The target is a DUF7662 domain-containing protein from Phenylobacterium sp., possibly a single domain of the full protein. The site spans a helical surface, neighbouring strands and a loop, and is rich in charged side chains.

Target sequence: MGKYDPLRAYLRRKRGEPVELSFDDLERILHALLPKGAQHHDWWSNDVADDAKTVQHHAWLDAGYEATLLPGERVSFRRRSPPA

The starting binder is a 118-residue nanobody: EVQLVESGGGLVQPGGSLRLSCAASDYGSIFHAMGWYRQAPGKGREFVAAIFWSGSIYYADSVKGRFTISRDNSKNTVYLQMNSLRAEDTAVYYCAATLLSDLDVDYWGQGTQVTVSS

Residues are numbered sequentially along each chain, without antibody-specific numbering. All structures and binding effects described here are computed, not measured.

The nanobody's CDR2 loop lies against target residues Pro18, Val19 and Glu20, while CDR3 meets the helices around target Tyr10 and Ile29. Every substitution is made in the binder, on the best design so far, called the template.

## Design 1

Against the template, Phe52Val, Ser56Arg and Ser101Lys together likely lose heavily on binding. In CDR2, Phe52 packs against target Val19 and Glu20, and Ser56 hydrogen-bonds to Glu20; Ser101 in CDR3 only grazes target Arg28. The variant has no reliable modelled position on the target. Valine's smaller surface may be responsible, but the three effects cannot be separated.

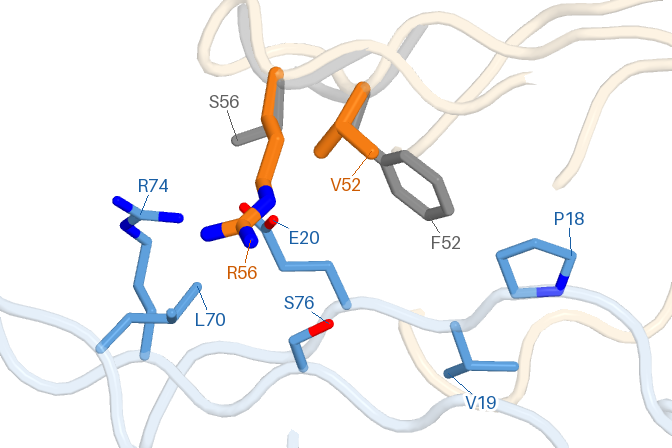
Phe52Val and Ser56Arg overlaid on the template's pose near target Val19 and Glu20, with old side chains gray, new ones orange and target residues blue. The close-ups each come from a single predicted structure, whose polar contacts are dashed; the text follows the consensus of the predictions, so the two can differ.

## Design 2

Next come Phe52Val, Ser54Gly and Tyr59Arg, all in CDR2, which sharply weaken predicted affinity. Besides losing the Phe52 ring, the binder gives up Ser54, which hydrogen-bonds to target Glu20 and rests against Arg74. Glycine has no side chain for either task. Tyr59 only brushes target Arg78. No dependable complex emerges.

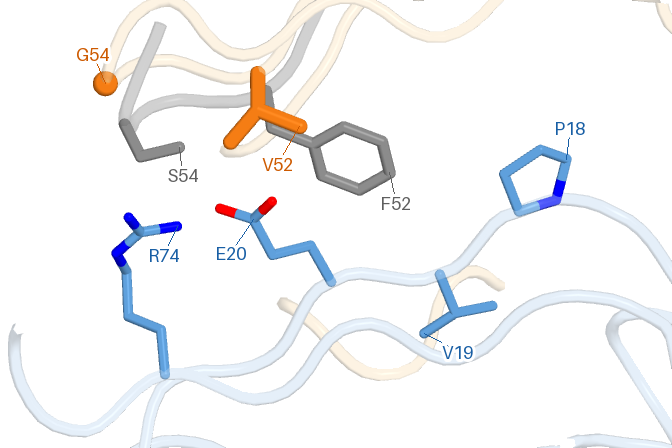
Phe52Val and Ser54Gly on the template's pose, near target Val19, Glu20 and Arg74.

## Design 3

Within the binder, Phe52Ile, Tyr59Ile and Ser101Thr greatly decrease computed affinity. The binding mode becomes uncertain. Since Tyr59 and Ser101 hardly engage the target, suspicion falls on position 52: isoleucine is hydrophobic but lacks the flat face that phenylalanine offers target Val19 and Glu20.

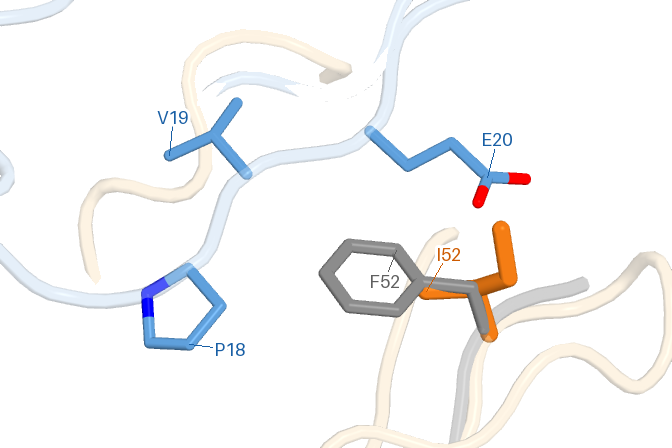
Phe52Ile on the template's pose, beside target Pro18, Val19 and Glu20.

## Design 4

The set Tyr58Lys, Leu100Phe and Leu103His underperforms the template by a wide predicted margin. Tyr58 in CDR2 packs against target Pro18, Glu20 and Arg78 and hydrogen-bonds to Glu20 and Ser76. In CDR3, Leu100 makes a backbone hydrogen bond to target Arg28, and Leu103 nestles against Tyr10, Asp25 and Ile29. The variant finds no settled pose, perhaps because lysine and histidine suit these packing roles poorly.

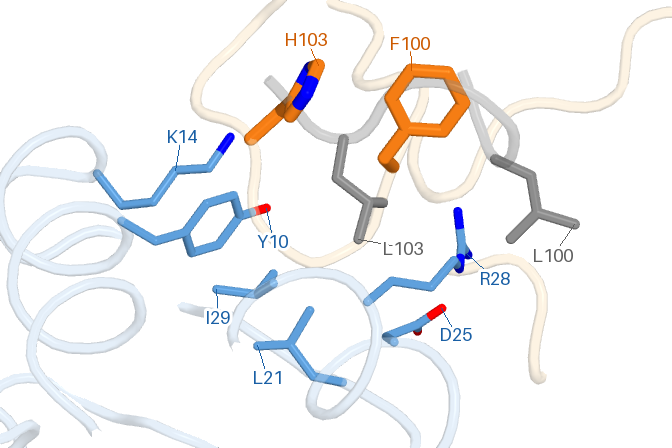
Leu103His and Leu100Phe on the template's pose, near target Tyr10, Asp25, Arg28 and Ile29.

## Design 5

Incorporating Trp53Asn and Ser101Arg is expected to boost affinity. Neither tryptophan nor asparagine at CDR2 position 53 holds a steady target contact, and Arg101, like the serine, only skims target Arg28. The contacts do not explain the gain. Both substitutions enter the template.

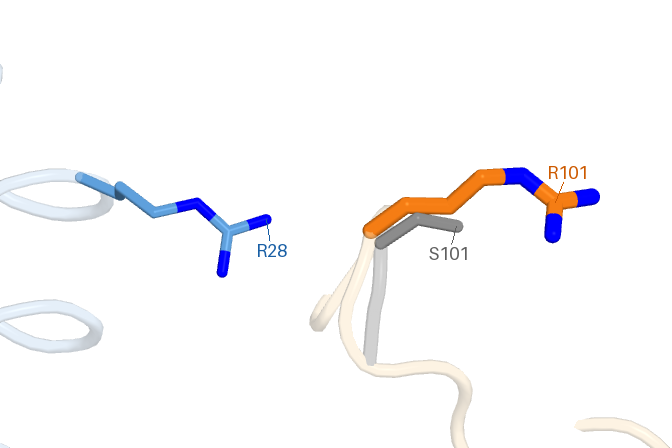
Ser101Arg beside target Arg28.

## Design 6

Here Phe52Met, Ser56Arg and Asp104Glu are examined. Modelled binding is greatly diminished, with no trustworthy pose. In the template, Ser56 now hydrogen-bonds to target Arg74 as well as Glu20, and Asp104 in CDR3 forms a salt bridge with target Arg13. Glutamate preserves that charge at greater length, while flexible methionine again removes the ring at 52, a plausible cause.

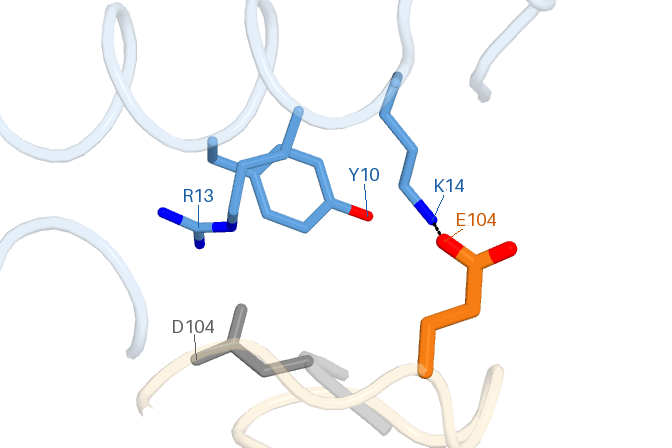
Asp104Glu near target Tyr10, Arg13 and Lys14.

## Design 7

Against the template, His32Trp with Asp106Val likely loses badly on binding. His32 in CDR1 hydrogen-bonds to the backbone of target Glu20, and Asp106 in CDR3 forms a salt bridge with target Lys14. Tryptophan may be too bulky, and valine cannot pair with a charge. Either could explain why the binder cannot be placed reliably.

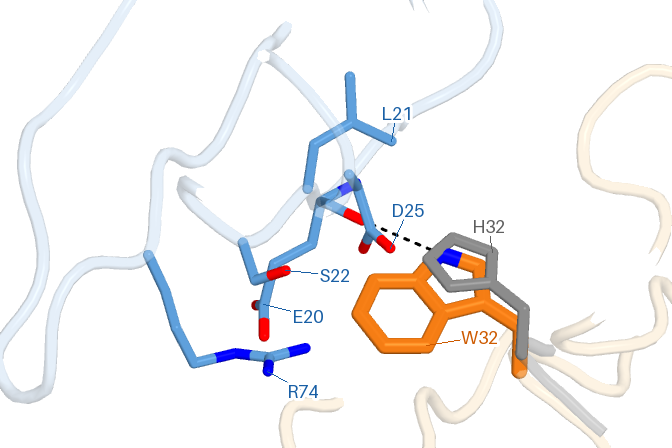
His32Trp near target Glu20, Leu21 and Asp25.

## Design 8

The pair Phe52Asn and Leu100Arg strongly weakens predicted affinity. No convincing complex forms. Small, polar asparagine is probably a poor partner for target Val19. Leu100 bonds to target Arg28 through its backbone, which arginine retains, but the new side chain could alter the loop's shape.

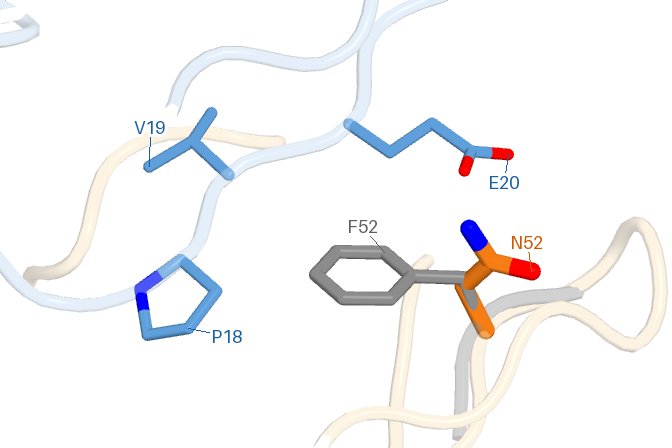
Phe52Asn on the template's pose, beside target Val19 and Glu20.

## Design 9

Within the binder, Tyr58Asp and Leu100Glu decrease expected affinity severely. The pose is unresolved. Acids might seem suited to target Arg78 and Arg28, but aspartate lacks the ring that covers target Pro18 and probably cannot reach Tyr58's hydrogen-bond partners. It may also repel target Glu20.

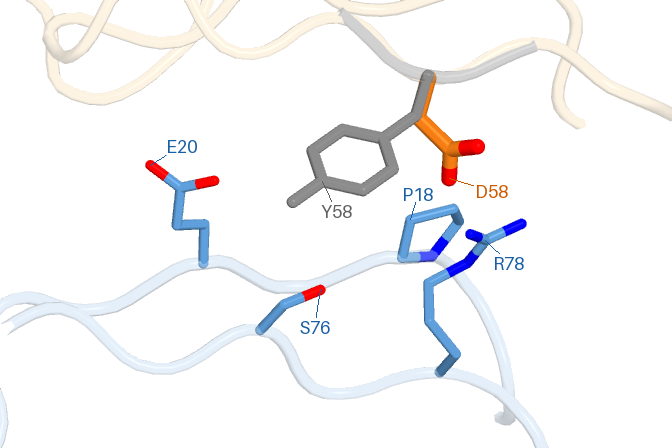
Tyr58Asp on the template's pose, among target Pro18, Glu20, Ser76 and Arg78.

## Design 10

The set Tyr58Pro and Asp106Glu falls far short of the template in predicted binding. Proline lacks tyrosine's aromatic face and hydroxyl, and it constrains the backbone. Glutamate could in principle still pair with target Lys14, so position 58 is the likelier reason that no firm pose appears.

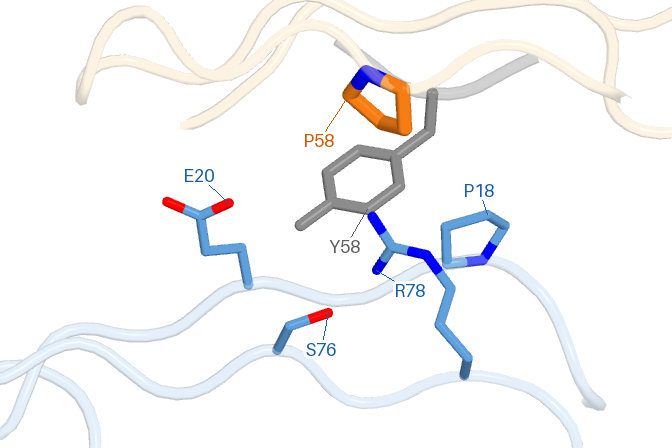
Tyr58Pro among target Pro18, Glu20, Ser76 and Arg78.

## Design 11

Incorporating Ser56Arg and Asp104Tyr is expected to boost affinity greatly. Arg56 replaces serine's hydrogen bonds with a salt bridge to target Glu20, and its long side chain packs against Glu20 and Leu70. Tyr104 gives up the salt bridge to target Arg13 but lies against Tyr10 and Arg13, forming a backbone hydrogen bond with the latter. Binder Asn53 also gains a hydrogen bond to target Arg74.

The added packing plausibly helps, though neither substitution can take sole credit. Arg56 also appears in Designs 1 and 6, which suggests that their losses arise from the accompanying changes. Both substitutions join the template.

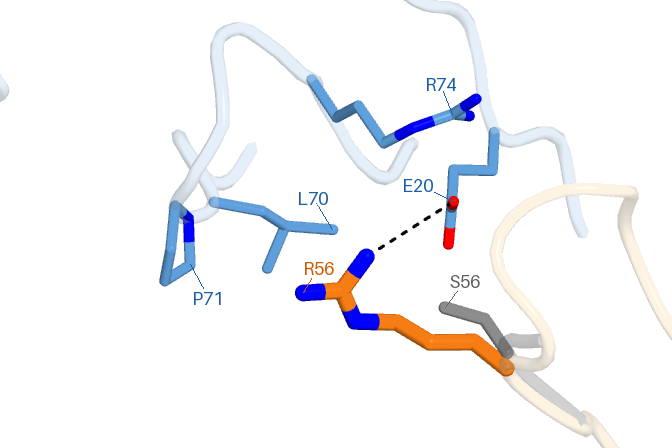
Ser56Arg near target Glu20, Leu70 and Arg74.

## Design 12

Here Ile57Thr and Arg101Ser are examined. Computed binding is much diminished, and the pose becomes unreliable. Ile57 in CDR2 has no lasting target contact, and Arg101 is only marginally in touch with target Arg28, so the contacts offer no explanation.

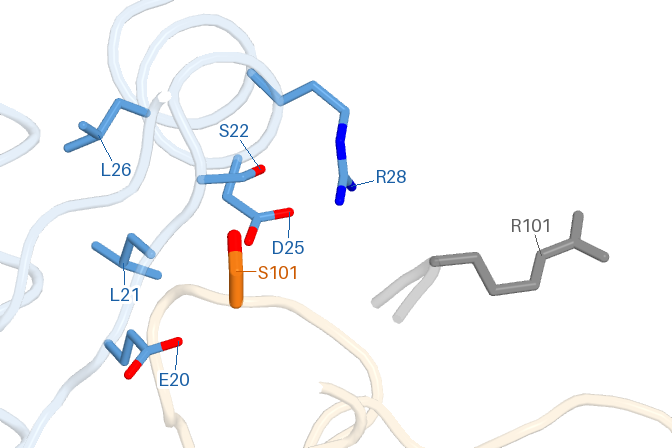
Arg101Ser on the template's pose, near target Asp25 and Arg28.

## Design 13

Against the template, Arg56Phe with Leu100Met likely loses heavily on binding. No clear binding mode remains. Phenylalanine might pack against target Leu70, but unlike arginine or serine it offers Glu20 no polar partner. Methionine may also disturb the backbone bond from position 100 to target Arg28.

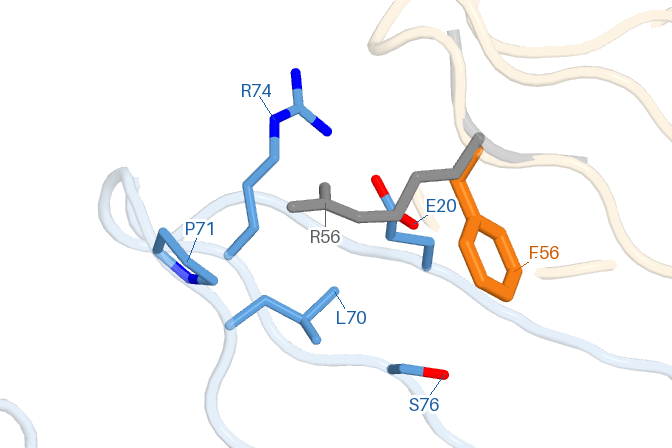
Arg56Phe on the template's pose, near target Glu20 and Leu70.

## Design 14

Together, Phe52Leu, Asn53Asp and Tyr104Glu markedly weaken predicted affinity, leaving no credible pose. Aspartate could complement Asn53's partner, target Arg74, and glutamate could complement Arg13. Any such benefit seems outweighed by removing the rings that pack against target Val19 and Tyr10.

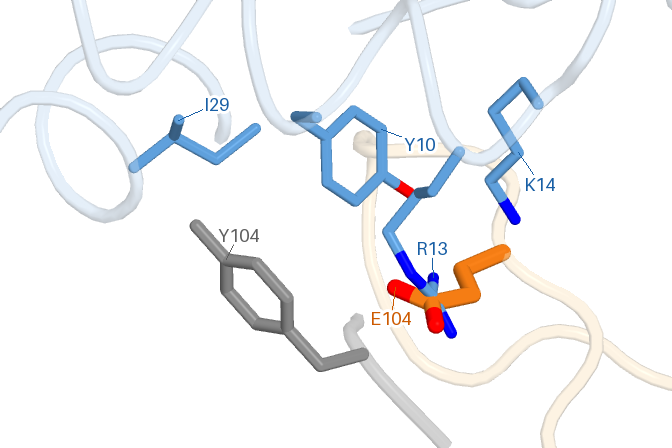
Tyr104Glu on the template's pose, near target Tyr10 and Arg13.

## Design 15

Within the binder, Tyr58Trp and Tyr59Arg greatly decrease modelled affinity. The binder's placement is again doubtful. Tryptophan is aromatic, but it is larger and lacks the hydroxyl suited to target Glu20 and Ser76. Tyr59 makes no steady contact in this template, although an arginine there could be repelled by target Arg78.

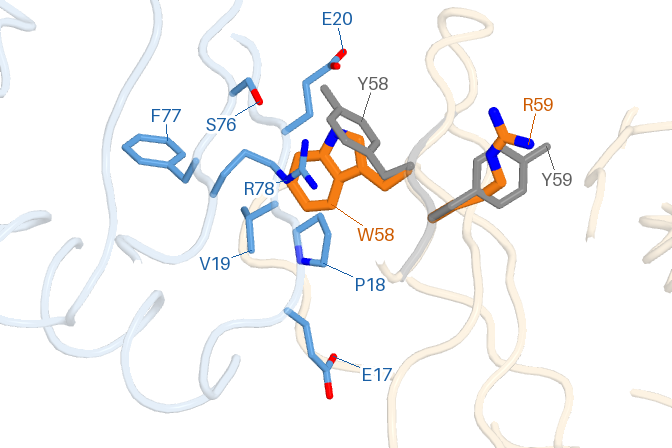
Tyr58Trp and Tyr59Arg on the template's pose, near target Pro18, Glu20, Ser76 and Arg78.

## Design 16

The set Ala33Ser, Ile57Thr and Val105Lys outperforms the template in predicted binding. These positions, in CDR1, CDR2 and CDR3 respectively, make no steady target contact before or after. Neighbouring His32, however, gains a hydrogen bond to target Asp25, perhaps through a small loop adjustment. Thr57 is tolerated here, which hints that losing Arg101 is the problem in Design 12. All three substitutions are carried forward.

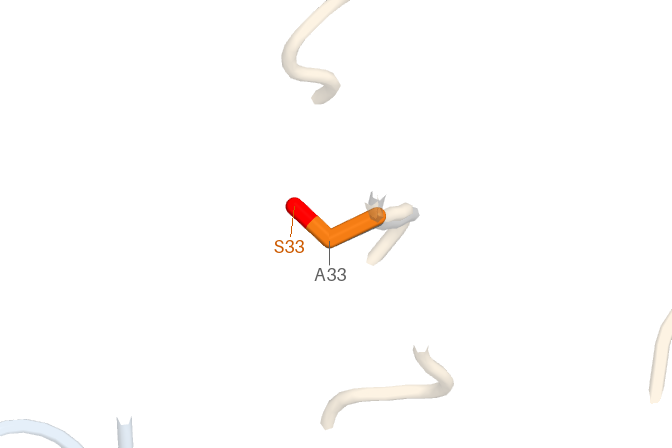
Ala33Ser, with no target residue close enough to be drawn.

## Design 17

Incorporating His32Phe, Ser54Tyr and Tyr104Ser is expected to reduce affinity drastically. No well-defined complex results. Phenylalanine cannot make histidine's hydrogen bonds to target Asp25 and the Glu20 backbone. Tyrosine may crowd the space Ser54 occupies beside target Glu20 and Arg74, and serine at 104 offers little surface to target Tyr10 and Arg13.

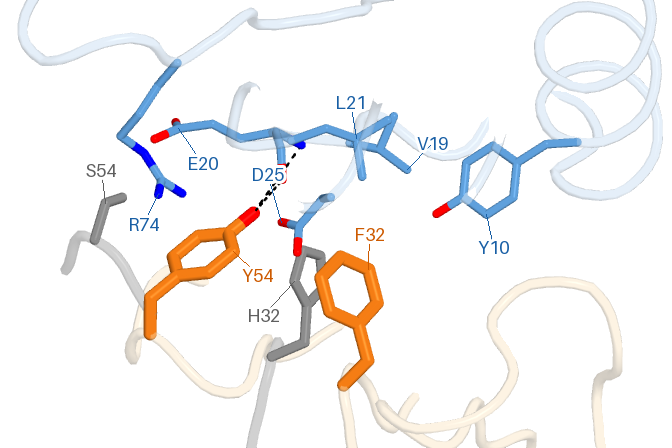
His32Phe and Ser54Tyr near target Glu20, Asp25 and Arg74.

## The resulting binder

Design 16 is the best overall, with a confidently modelled interface and far better predicted binding than the start. It carries Ala33Ser, Trp53Asn, Ser56Arg, Ile57Thr, Ser101Arg, Asp104Tyr and Val105Lys.

Final sequence: EVQLVESGGGLVQPGGSLRLSCAASDYGSIFHSMGWYRQAPGKGREFVAAIFNSGRTYYADSVKGRFTISRDNSKNTVYLQMNSLRAEDTAVYYCAATLLRDLYKDYWGQGTQVTVSS

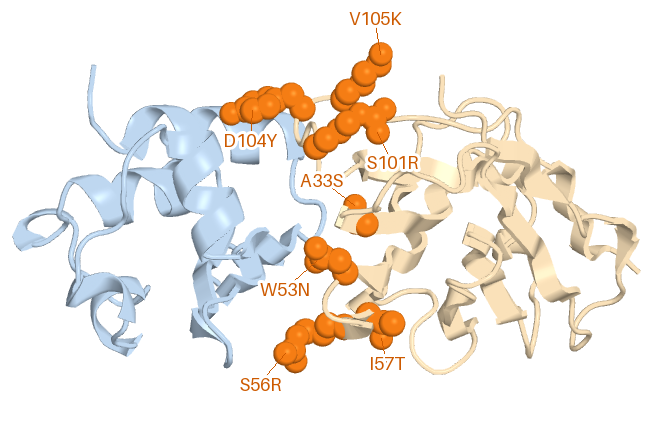
The final complex, with the target pale blue, the binder pale orange and side chains that differ from the start as orange spheres.

## What the target asks of a binder

The predictions favor surrounding target Glu20 with complementary binder side chains: histidine at 32, a small hydroxyl at 54, a long positive arginine at 56 and tyrosine at 58. They also favor the Phe52 ring against target Val19, and Asn53 as a hydrogen-bond partner for target Arg74. Framework residues Tyr37 and Phe47, never varied, cover the target's Glu17 and Pro18 loop.

On the helices, the favored binder has hydrophobic Leu103 against target Tyr10 and Ile29, aromatic Tyr104 against Tyr10 and Arg13, and acidic Asp106 opposite Lys14. It keeps Leu100 and Arg101 beside target Arg28, although the contacts do not explain the choice of these side chains.

Because substitutions always come in groups, single-position preferences remain inferences. Still, every design that replaces His32, Phe52, Ser54, Tyr58, Leu100 or Asp106 is predicted to bind far worse. The predictions argue against even conservative changes there, and against trading aromatic packing for a charge simply because the target carries the opposite one.